# An antibody Fv against a LysR family regulator

An arginine on a helix near the start of the target brings a positive charge to a site lined with leucines, aromatic rings and glutamates. The target is a LysR family transcriptional regulator from Aggregatibacter, possibly just one domain of it, and the binder is an antibody Fv.

Target sequence: MSRMKNRFETLKIFCSLAETLQFKETANRLAVSPPVVTRTIAELEDYLGEPLFQRNTRQVRLTDFGEQFLPEAQALLAANAYLFLENNAKKMT

Starting binder: VH: QVQLVQSGAEVKKPGASVKVSCKASGYTDTIYQMHWVRQAPGQRLEWMGWIVPSSGNTKYSQKFQGRVTITRDTSASTAYMELSSLRSEDTAVYYCAGAVLSSPFLLVIVYWGQGTLVTVSS VL: DIQMTQSPSTLSASVGDRVTITCRASQSIDSFLAWYQQKPGKAPKLLIYDASRLQSGVPSRFSGSGSGTEFTLTISSLQPDDFATYYCQQNFGTPWTFGQGTKVEIK

Predicted complex (target, then binder):
């Protein structure tokens, strides 16, 4: 079953991995385990139907699709931070 | 303007196969996934699977795994759905449907073909 | 699989009425919910995506709300063009599933 549970957390992990290009470093920065990073990226790729990263024996790199997707992911993170604050205010009323 | 035009109606006998085509025109680069969805008479819409036009990657509903094959011809901007071992229960209108990446981030079916009636009768 | 259940199955209403249709998911789907309109012999047409966002070209009398497992589609003042069948659809996980439909009929 292909699904994307938490768009905000998934985007954080994607954007961090796109920056570090290292699964271990990303996991450390976000205080999650490396399997969480791997699984989250695999689920996002399965949802989109396209790989976002290429992994050879020594390197992790963005694919062409990953490069195209990155600016949109960053914009969504910024927008979700704003929406999160607005939604919390509405809940308090 | 994205338009999806499907092949014409088909009448088939049980056990046969059917292959429906879906030709896309207009700003087709906006379609991230081409989906196939069917609707039996008086019934709800039922998702069958999708194909990524650029790569040919597919995902199938487990209900149809082993009977459905989705393909595409990128030079003709055309997707195909083939359903084998047809049964009377497969009588339905079959739609191709184009999903776009919408704001906020998610894939949403926006474009629909006109539908292709496939009738399976003994 | 995520089951989508709509209510009511059929709704009789007059032009000018406020119409509310509900959709319930068997598990949380966040806001991964779309609403479609379908008229006899025609393909579905997208109205609402991401639970509450209005698709381009759709009249503002249509609105959507909800998150998690409970969702609503509202038509604030029913027009003659709005007599149709309405479907909710989750795009949270495969297989993508649709509700059974709500037919809005003239009273």
């Amino acid at each position: 079953m292909s699904r994307m549970k938490n768009r905000f957390e998934t985007l954080k992990i994607f954007c961090s991995l796109a920056e570090t290009l290292q699964f271990k470093e990303t996991a450390n920065r976000l205080a999650v385990s490396p399997p969480v990073v791997t699984r989250t990226i695999a689920e996002l790729e399965d949802y989109l139907g396209e790989p976002l990263f290429q992994r050879n024996t020594r390197q992790v790199r963005l694919t062409d699709f990953g490069e195209q997707f990155l600016p949109e992911a960053q914009a969504l993170l910024a927008a979700n931070a704003y929406l999160f604050l607005e939604n919390n205010a509405k809940k308090m009323t | 303007q994205v338009q999806l035009v499907q092949s014409g109606a088909e009448v088939k006998k049980p056990g046969a196969s059917v292959k429906v085509s879906c030709k896309a025109s207009g700003y087709t680069d906006t379609i991230y996934q081409m989906h196939w969805v069917r609707q039996a008479p008086g019934q709800r819409l039922e998702w069958m699977g999708w194909i990524v036009p650029s790569s040919g990657n597919t995902k199938y509903s487990q209900k149809f795994q082993g009977r459905v094959t989705i393909t595409r011809d990128t030079s003709a901007s055309t997707a195909y759905m083939e359903l084998s071992s047809l049964r009377s229960e497969d009588t339905a209108v079959y739609y191709c449907a184009g999903a776009v990446l919408s704001s906020p981030f998610l894939l949403v079916i926006v474009y629909w073909g006109q539908g292709t009636l496939v009738t399976v009768s003994s | 699989d995520i089951q989508m259940t709509q209510s009511p199955s059929t709704l009789s209403a007059s032009v000018g009425d406020r119409v509310t249709i509900t959709c319930r998911a068997s598990q949380s789907i966040d806001s991964f919910l779309a609403w479609y309109q379908q008229k006899p012999g025609k393909a579905p047409k997208l109205l609402i995506y991401d639970a509450s966002r209005l698709q381009s070209g759709v009249p503002s009398r249509f609105s959507g709300s909800g998150s998690g497992t409970e969702f609503t589609l509202t038509i604030s003042s029913l027009q003659p063009d709005d007599f149709a069948t309405y479907y909710c659809q989750q795009n949270f996980g495969t297989p993508w599933t649709f509700g059974q439909g709500t037919k809005v009929e003239i009273k």

All structures and outcomes here are computed, not measured. Numbering is sequential along each chain. Binder residues are marked VH or VL, and unmarked residues belong to the target. Each mutant is compared with the parent sequence, the best design up to that point.

## VH Ser54 to Tyr, Ser103 to Asn and Pro104 to Ile

With these three mutations, is the binder predicted to become less sticky toward the target? No, it becomes stickier, and this mutant becomes the parent sequence.

In CDR-H2, VH Tyr54 gives up serine's hydrogen bond to Glu50 but lies against Phe65 and bonds to its backbone. In CDR-H3, VH Asn103 and VH Ile104 replace residues with little or no contact and make backbone hydrogen bonds to Asn80 and Arg7, respectively. VH Phe105 and VL Ser31 lose their own bonds to Arg7. Removing proline may let the loop settle differently, but no single mutation can take the credit.

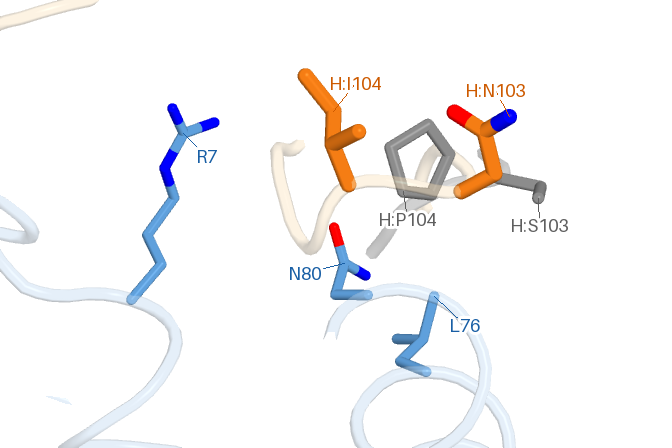
VH Pro104 to Ile and Ser103 to Asn near Arg7, Leu76 and Asn80, with old side chains gray, new ones orange and target residues blue. These views use one predicted model apiece and draw its polar contacts as dashes; a bond that most other predictions lack is treated as absent in the text.

## VH Gln33 to Arg and Phe105 to Ile, VL Thr94 to Ser

Would these mutations make the binder better? Probably not; its predicted binding is far worse.

VH Phe105 nestles among Met4, Arg7, Thr10, Leu11, Leu44, Phe69 and Leu76, and isoleucine no longer reaches Met4, Thr10 or Leu76. In CDR-H1, VH Gln33 hydrogen-bonds to the backbone of Tyr47 and Leu48, whereas arginine holds only Tyr47. Either loss could matter. VL position 94 stays out of contact.

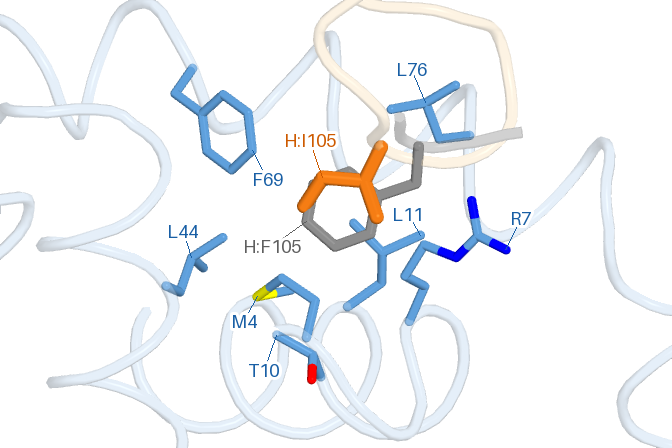
VH Phe105 to Ile among target residues including Met4, Leu11, Phe69 and Leu76.

## VH Tyr32 to Arg

Suppose this mutation were present. Would the model show a poorer binder? No, one about as good as before, so the parent sequence stays.

The CDR-H1 tyrosine rests against Leu48, Phe65 and Phe69. Arginine exchanges those contacts for a salt bridge with Glu72, apparently an even trade.

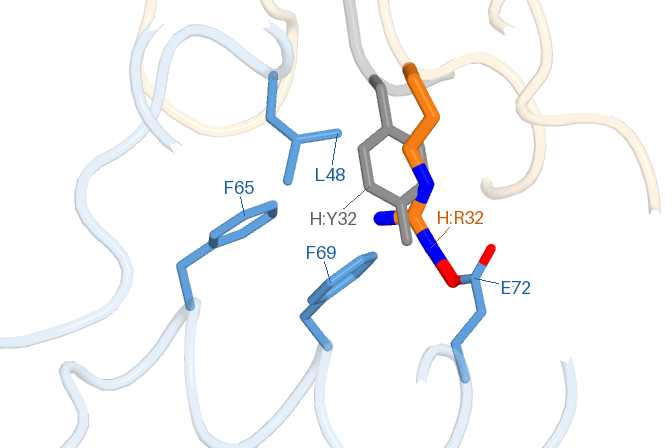
VH Tyr32 to Arg beside Leu48, Phe65, Phe69 and Glu72.

## VH Tyr32 to Asn, Val52 to Tyr and Leu107 to Tyr

Is predicted binding preserved in this mutant? No, it is greatly reduced.

In the parent sequence, VH Tyr32 covers a hydrophobic patch, VH Val52 sits against Gly49 and Glu50, and VH Leu107 holds Tyr47. The mutant cannot be placed on the target with confidence, so there are no reliable new contacts to explain the drop.

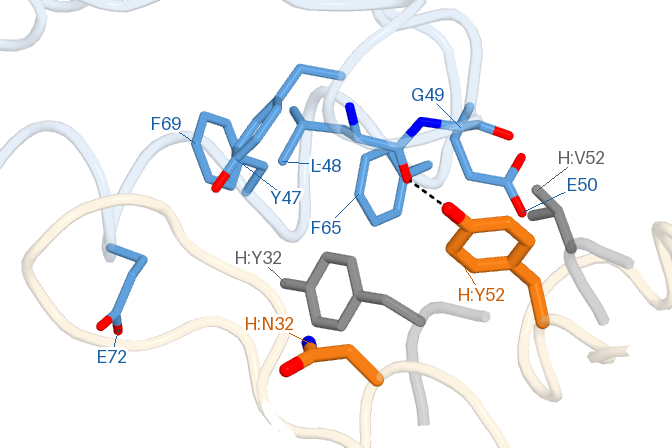
VH Val52 to Tyr and Tyr32 to Asn, with target residues including Gly49, Glu50, Phe65 and Phe69.

## VH Val52 to Thr

With this mutation, does the modelled binder become less sticky? No, it becomes much stickier, and the mutation joins the parent sequence.

Threonine has nearly the shape of valine and keeps the CDR-H2 contacts with Gly49 and Glu50, while adding a hydrogen bond to Glu50. VH Tyr32 also gains contact with Glu72. The likely advantage is a hydroxyl that meets a polar partner without adding bulk.

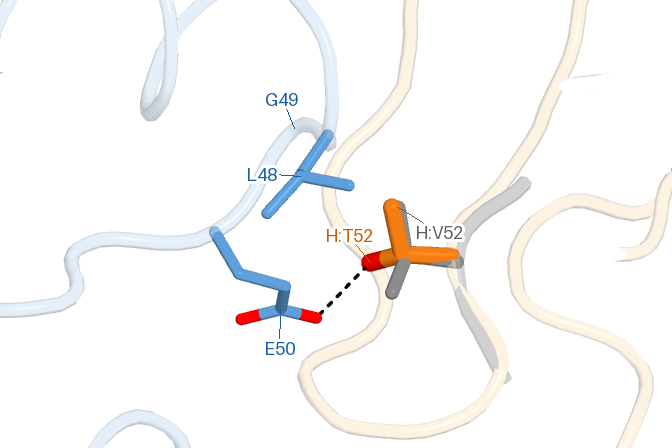
VH Val52 to Thr beside Leu48, Gly49 and Glu50.

## VH Asn57 to Ser and Leu107 to Lys, VL Thr94 to His

Would these mutations improve the binder? Probably not; the prediction is far worse.

VH Ser57 keeps asparagine's bond to the Gly49 backbone. VH Lys107 keeps leucine's contacts with Tyr47 and adds a bond to its backbone, while VL position 94 remains uninvolved. Elsewhere, VH Gln33 loses Leu48, VH Tyr32 loses Glu72 and VH Leu101 loses Phe69. Placing a charge in a greasy region may be costly, but the contacts do not settle the cause.

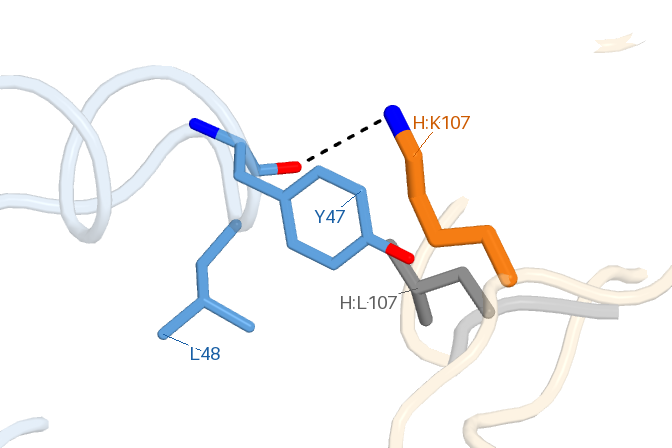
VH Leu107 to Lys beside Tyr47 and Leu48.

## VH Ile104 to Glu, VL Asp50 to Trp and Gly93 to Thr

Suppose these mutations were present. Would predicted binding be poorer? No, it is about the same, and they are not kept.

VH Glu104 retains the bond to Arg7, as suits a contact made through the backbone. In CDR-L2, VL Trp50 lies against Arg7 in place of aspartate's salt bridge. VL Thr93 only brushes Met1.

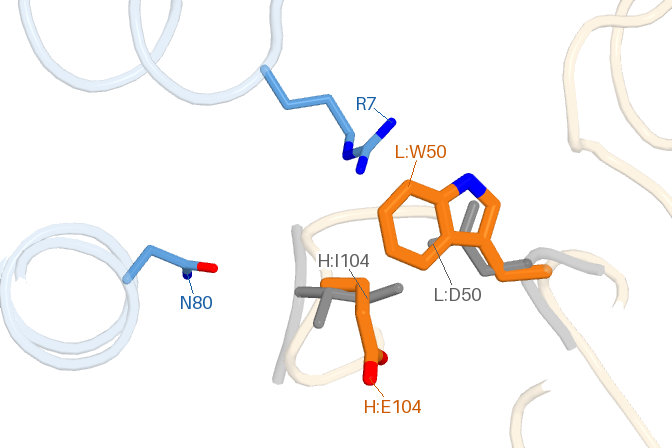
VH Ile104 to Glu and VL Asp50 to Trp, with Arg7 and Asn80.

## VH Gln33 to Met

Does this mutant preserve binding in the model? No, binding is reduced.

Methionine touches Leu48 but cannot replace glutamine's hydrogen bonds to the backbone of Tyr47 and Leu48. VH Tyr32 and VH Leu101 also lose contact with Glu72, and the latter with Phe69. The amide seems to anchor this part of the interface.

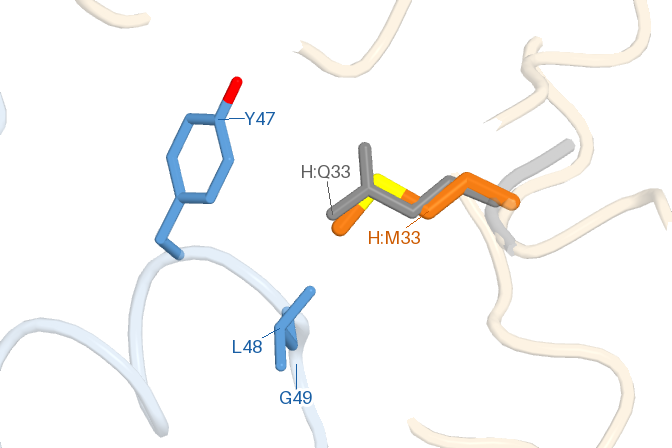
VH Gln33 to Met beside Tyr47, Leu48 and Gly49.

## VL Phe92 to Tyr

With this mutation, is the binder expected to be less sticky? No, it is about equally sticky, and the parent sequence stands.

The CDR-L3 phenylalanine only grazes Ser2 and Arg3, and tyrosine grazes Ser2 alone. The added hydroxyl finds no steady partner.

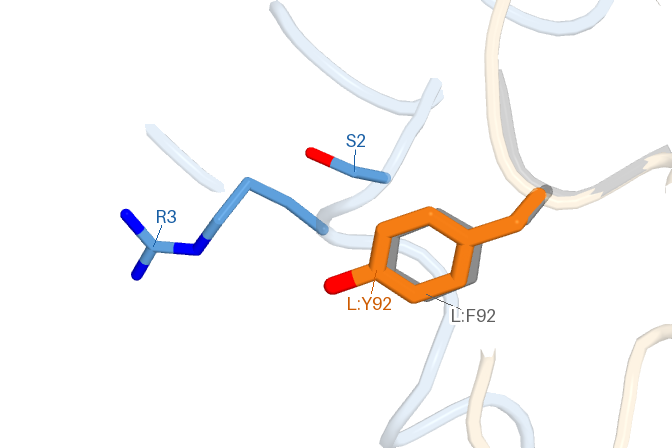
VL Phe92 to Tyr near Ser2 and Arg3.

## VH Tyr54 to Ser, Leu101 to Ile and Ile104 to Thr

Would these mutations make a better binder? Probably not; the prediction is little changed, and they are left behind.

VH Ser54 largely loses tyrosine's hold on Glu50 and Phe65, and VH Ile101 loses leucine's close fit against Phe69, Glu72 and Leu76. VH Thr104 keeps the backbone bond to Arg7. New contacts with Arg7 from VH Leu106 and VL Ser31 may offset the losses.

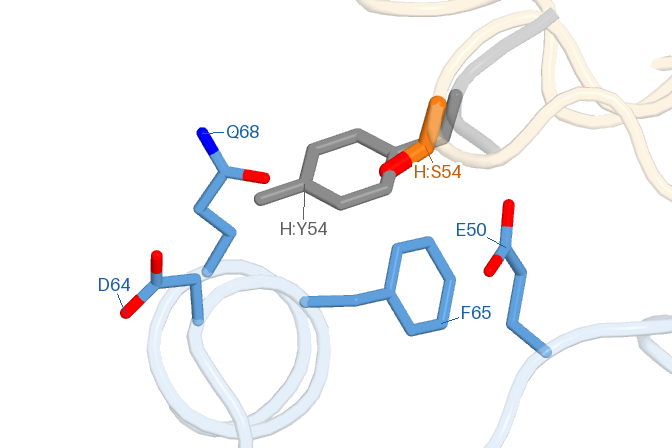
VH Tyr54 to Ser near Glu50, Asp64, Phe65 and Gln68.

## VH Tyr32 to Arg and Tyr54 to Thr, VL Gly93 to Asn

Suppose the binder carried these mutations. Would it be predicted to bind more poorly? Yes, it would.

VH Arg32 again trades hydrophobic contacts for a salt bridge with Glu72, though the tyrosine it replaces now hydrogen-bonds to that glutamate. VH Thr54 keeps Glu50 but loses Phe65, and VL Asn93 merely skims Met1. Each tyrosine has been replaced before without clear cost, so uncovering Phe65 from both sides at once may be the problem.

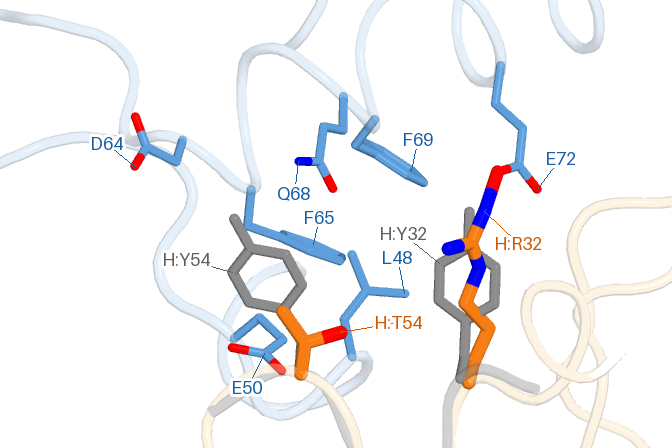
VH Tyr32 to Arg and Tyr54 to Thr, with target residues including Glu50, Phe65, Phe69 and Glu72.

## VL Asp50 to Thr

Is computed binding preserved with this mutation? Yes, essentially, though without a gain that would change the parent sequence.

The salt bridge with Arg7 disappears, and threonine makes no lasting contact instead. The bridge seems to contribute little, perhaps because water competes for both charges.

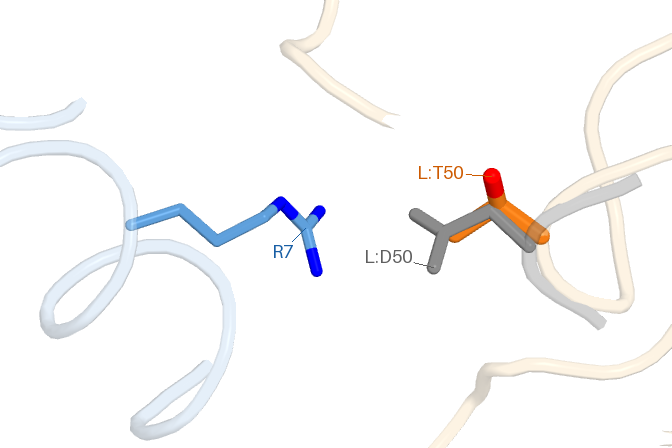
VL Asp50 to Thr near Arg7.

## VL Phe92 to Gly

Does this mutation make the modelled binder less sticky? No, it is about as sticky as the parent sequence, which is retained.

Glycine brushes Ser2 and Arg3 much as phenylalanine does. Since the whole ring can go, this position appears peripheral.

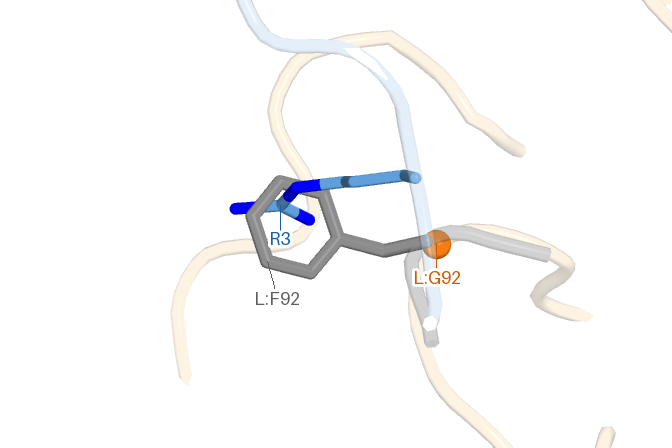
VL Phe92 to Gly near Arg3.

## VH Asp29 to Ser, Tyr54 to Phe and Phe105 to Leu

Would this mutant be a better binder? Probably not; predicted binding looks unchanged, so it is not adopted.

VH position 29 has no steady contact either way. VH Phe54 keeps Glu50 and Phe65 and extends to Asp64 and Gln68. VH Leu105 loses Leu44 and Phe69 but, unlike isoleucine earlier, still reaches Met4, Thr10 and Leu76. Leucine may fill enough of the pocket, or the gains at VH position 54 may compensate.

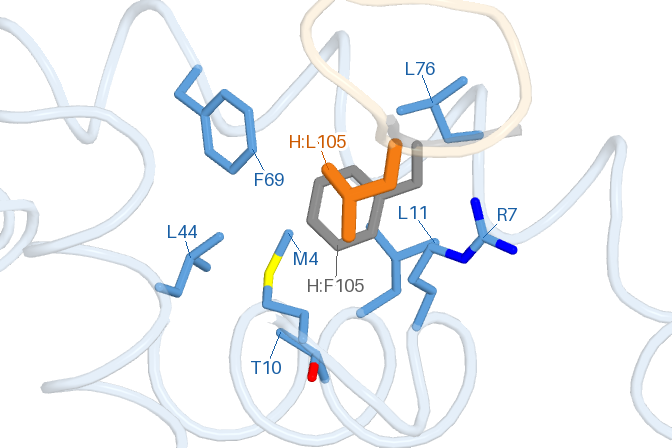
VH Phe105 to Leu among target residues including Met4, Leu11, Leu44, Phe69 and Leu76.

## VH Thr52 to Val, Phe105 to Trp and Leu106 to Tyr

Suppose these mutations were made. Would the predicted binder be poorer? Yes, far poorer.

VH Val52 forfeits the bond to Glu50. VH Trp105 keeps phenylalanine's contacts and adds Tyr47, while VH Tyr106, like leucine, only grazes Arg7 and Tyr47. VH Tyr32 loses Leu48, Phe69 and its bond to Glu72. Undoing the valuable threonine could explain much of the drop, so tryptophan's own effect is uncertain.

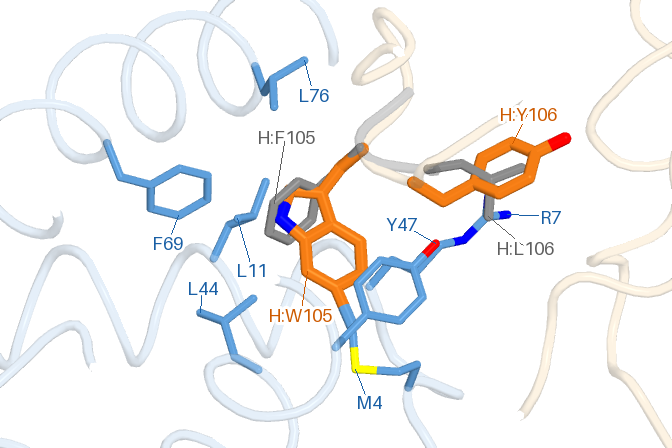
VH Phe105 to Trp and Leu106 to Tyr, with target residues including Arg7, Tyr47, Phe69 and Leu76.

## VH Thr52 to Tyr

Is binding predicted to survive this mutation intact? No, it falls sharply, and threonine stays.

Tyrosine touches Leu48 and Gly49 but loses Glu50. VH Gln33 loses its bonds to the Tyr47 and Leu48 backbone, and VH Trp50 comes away from Gly49. The ring probably pushes its neighbors off the target, so a hydroxyl seems useful here only on a small side chain.

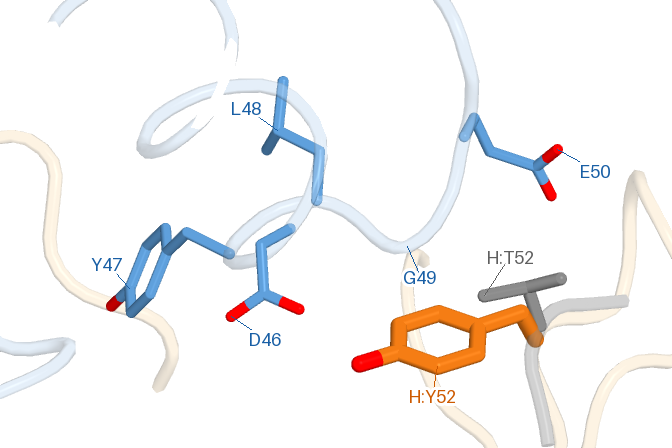
VH Thr52 to Tyr beside the target stretch from Asp46 to Glu50.

## What this target wants from a binder

The best design carries VH Val52 to Thr, Ser54 to Tyr, Ser103 to Asn and Pro104 to Ile. It has a confidently modelled interface and is predicted to bind far better than the starting Fv.

Final binder: VH: QVQLVQSGAEVKKPGASVKVSCKASGYTDTIYQMHWVRQAPGQRLEWMGWITPYSGNTKYSQKFQGRVTITRDTSASTAYMELSSLRSEDTAVYYCAGAVLSNIFLLVIVYWGQGTLVTVSS VL: DIQMTQSPSTLSASVGDRVTITCRASQSIDSFLAWYQQKPGKAPKLLIYDASRLQSGVPSRFSGSGSGTEFTLTISSLQPDDFATYYCQQNFGTPWTFGQGTKVEIK

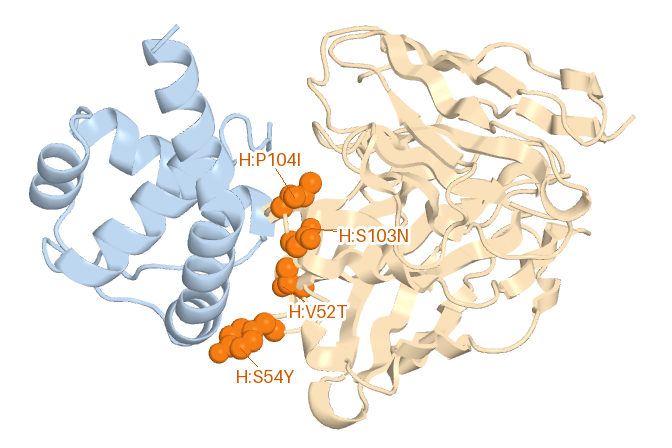
The whole final complex, with the target pale blue, the binder pale orange and side chains that differ from the start as orange spheres.

The predictions most clearly favor precise hydrogen bonding along the target's Tyr47 to Glu50 stretch. That means a small hydroxyl side chain, threonine, at VH position 52 and glutamine's amide at VH position 33, with VH Trp50, Asn57 and Leu107 alongside.

With less certainty, they favor phenylalanine or possibly leucine at VH position 105, in the pocket around Leu11, Phe69 and Leu76, and a ring against Phe65 from at least one of VH positions 32 and 54. VH position 104 bonds to Arg7 through its backbone and accepts varied side chains, while VL positions 50 and 92 are forgiving.

The changes to avoid, as modelled, are bulk or loss of the hydroxyl at VH position 52 and a hydrophobic replacement for VH Gln33. Isoleucine or tryptophan at VH position 105 and lysine or tyrosine at VH position 107 deserve caution, though they appear only in combinations.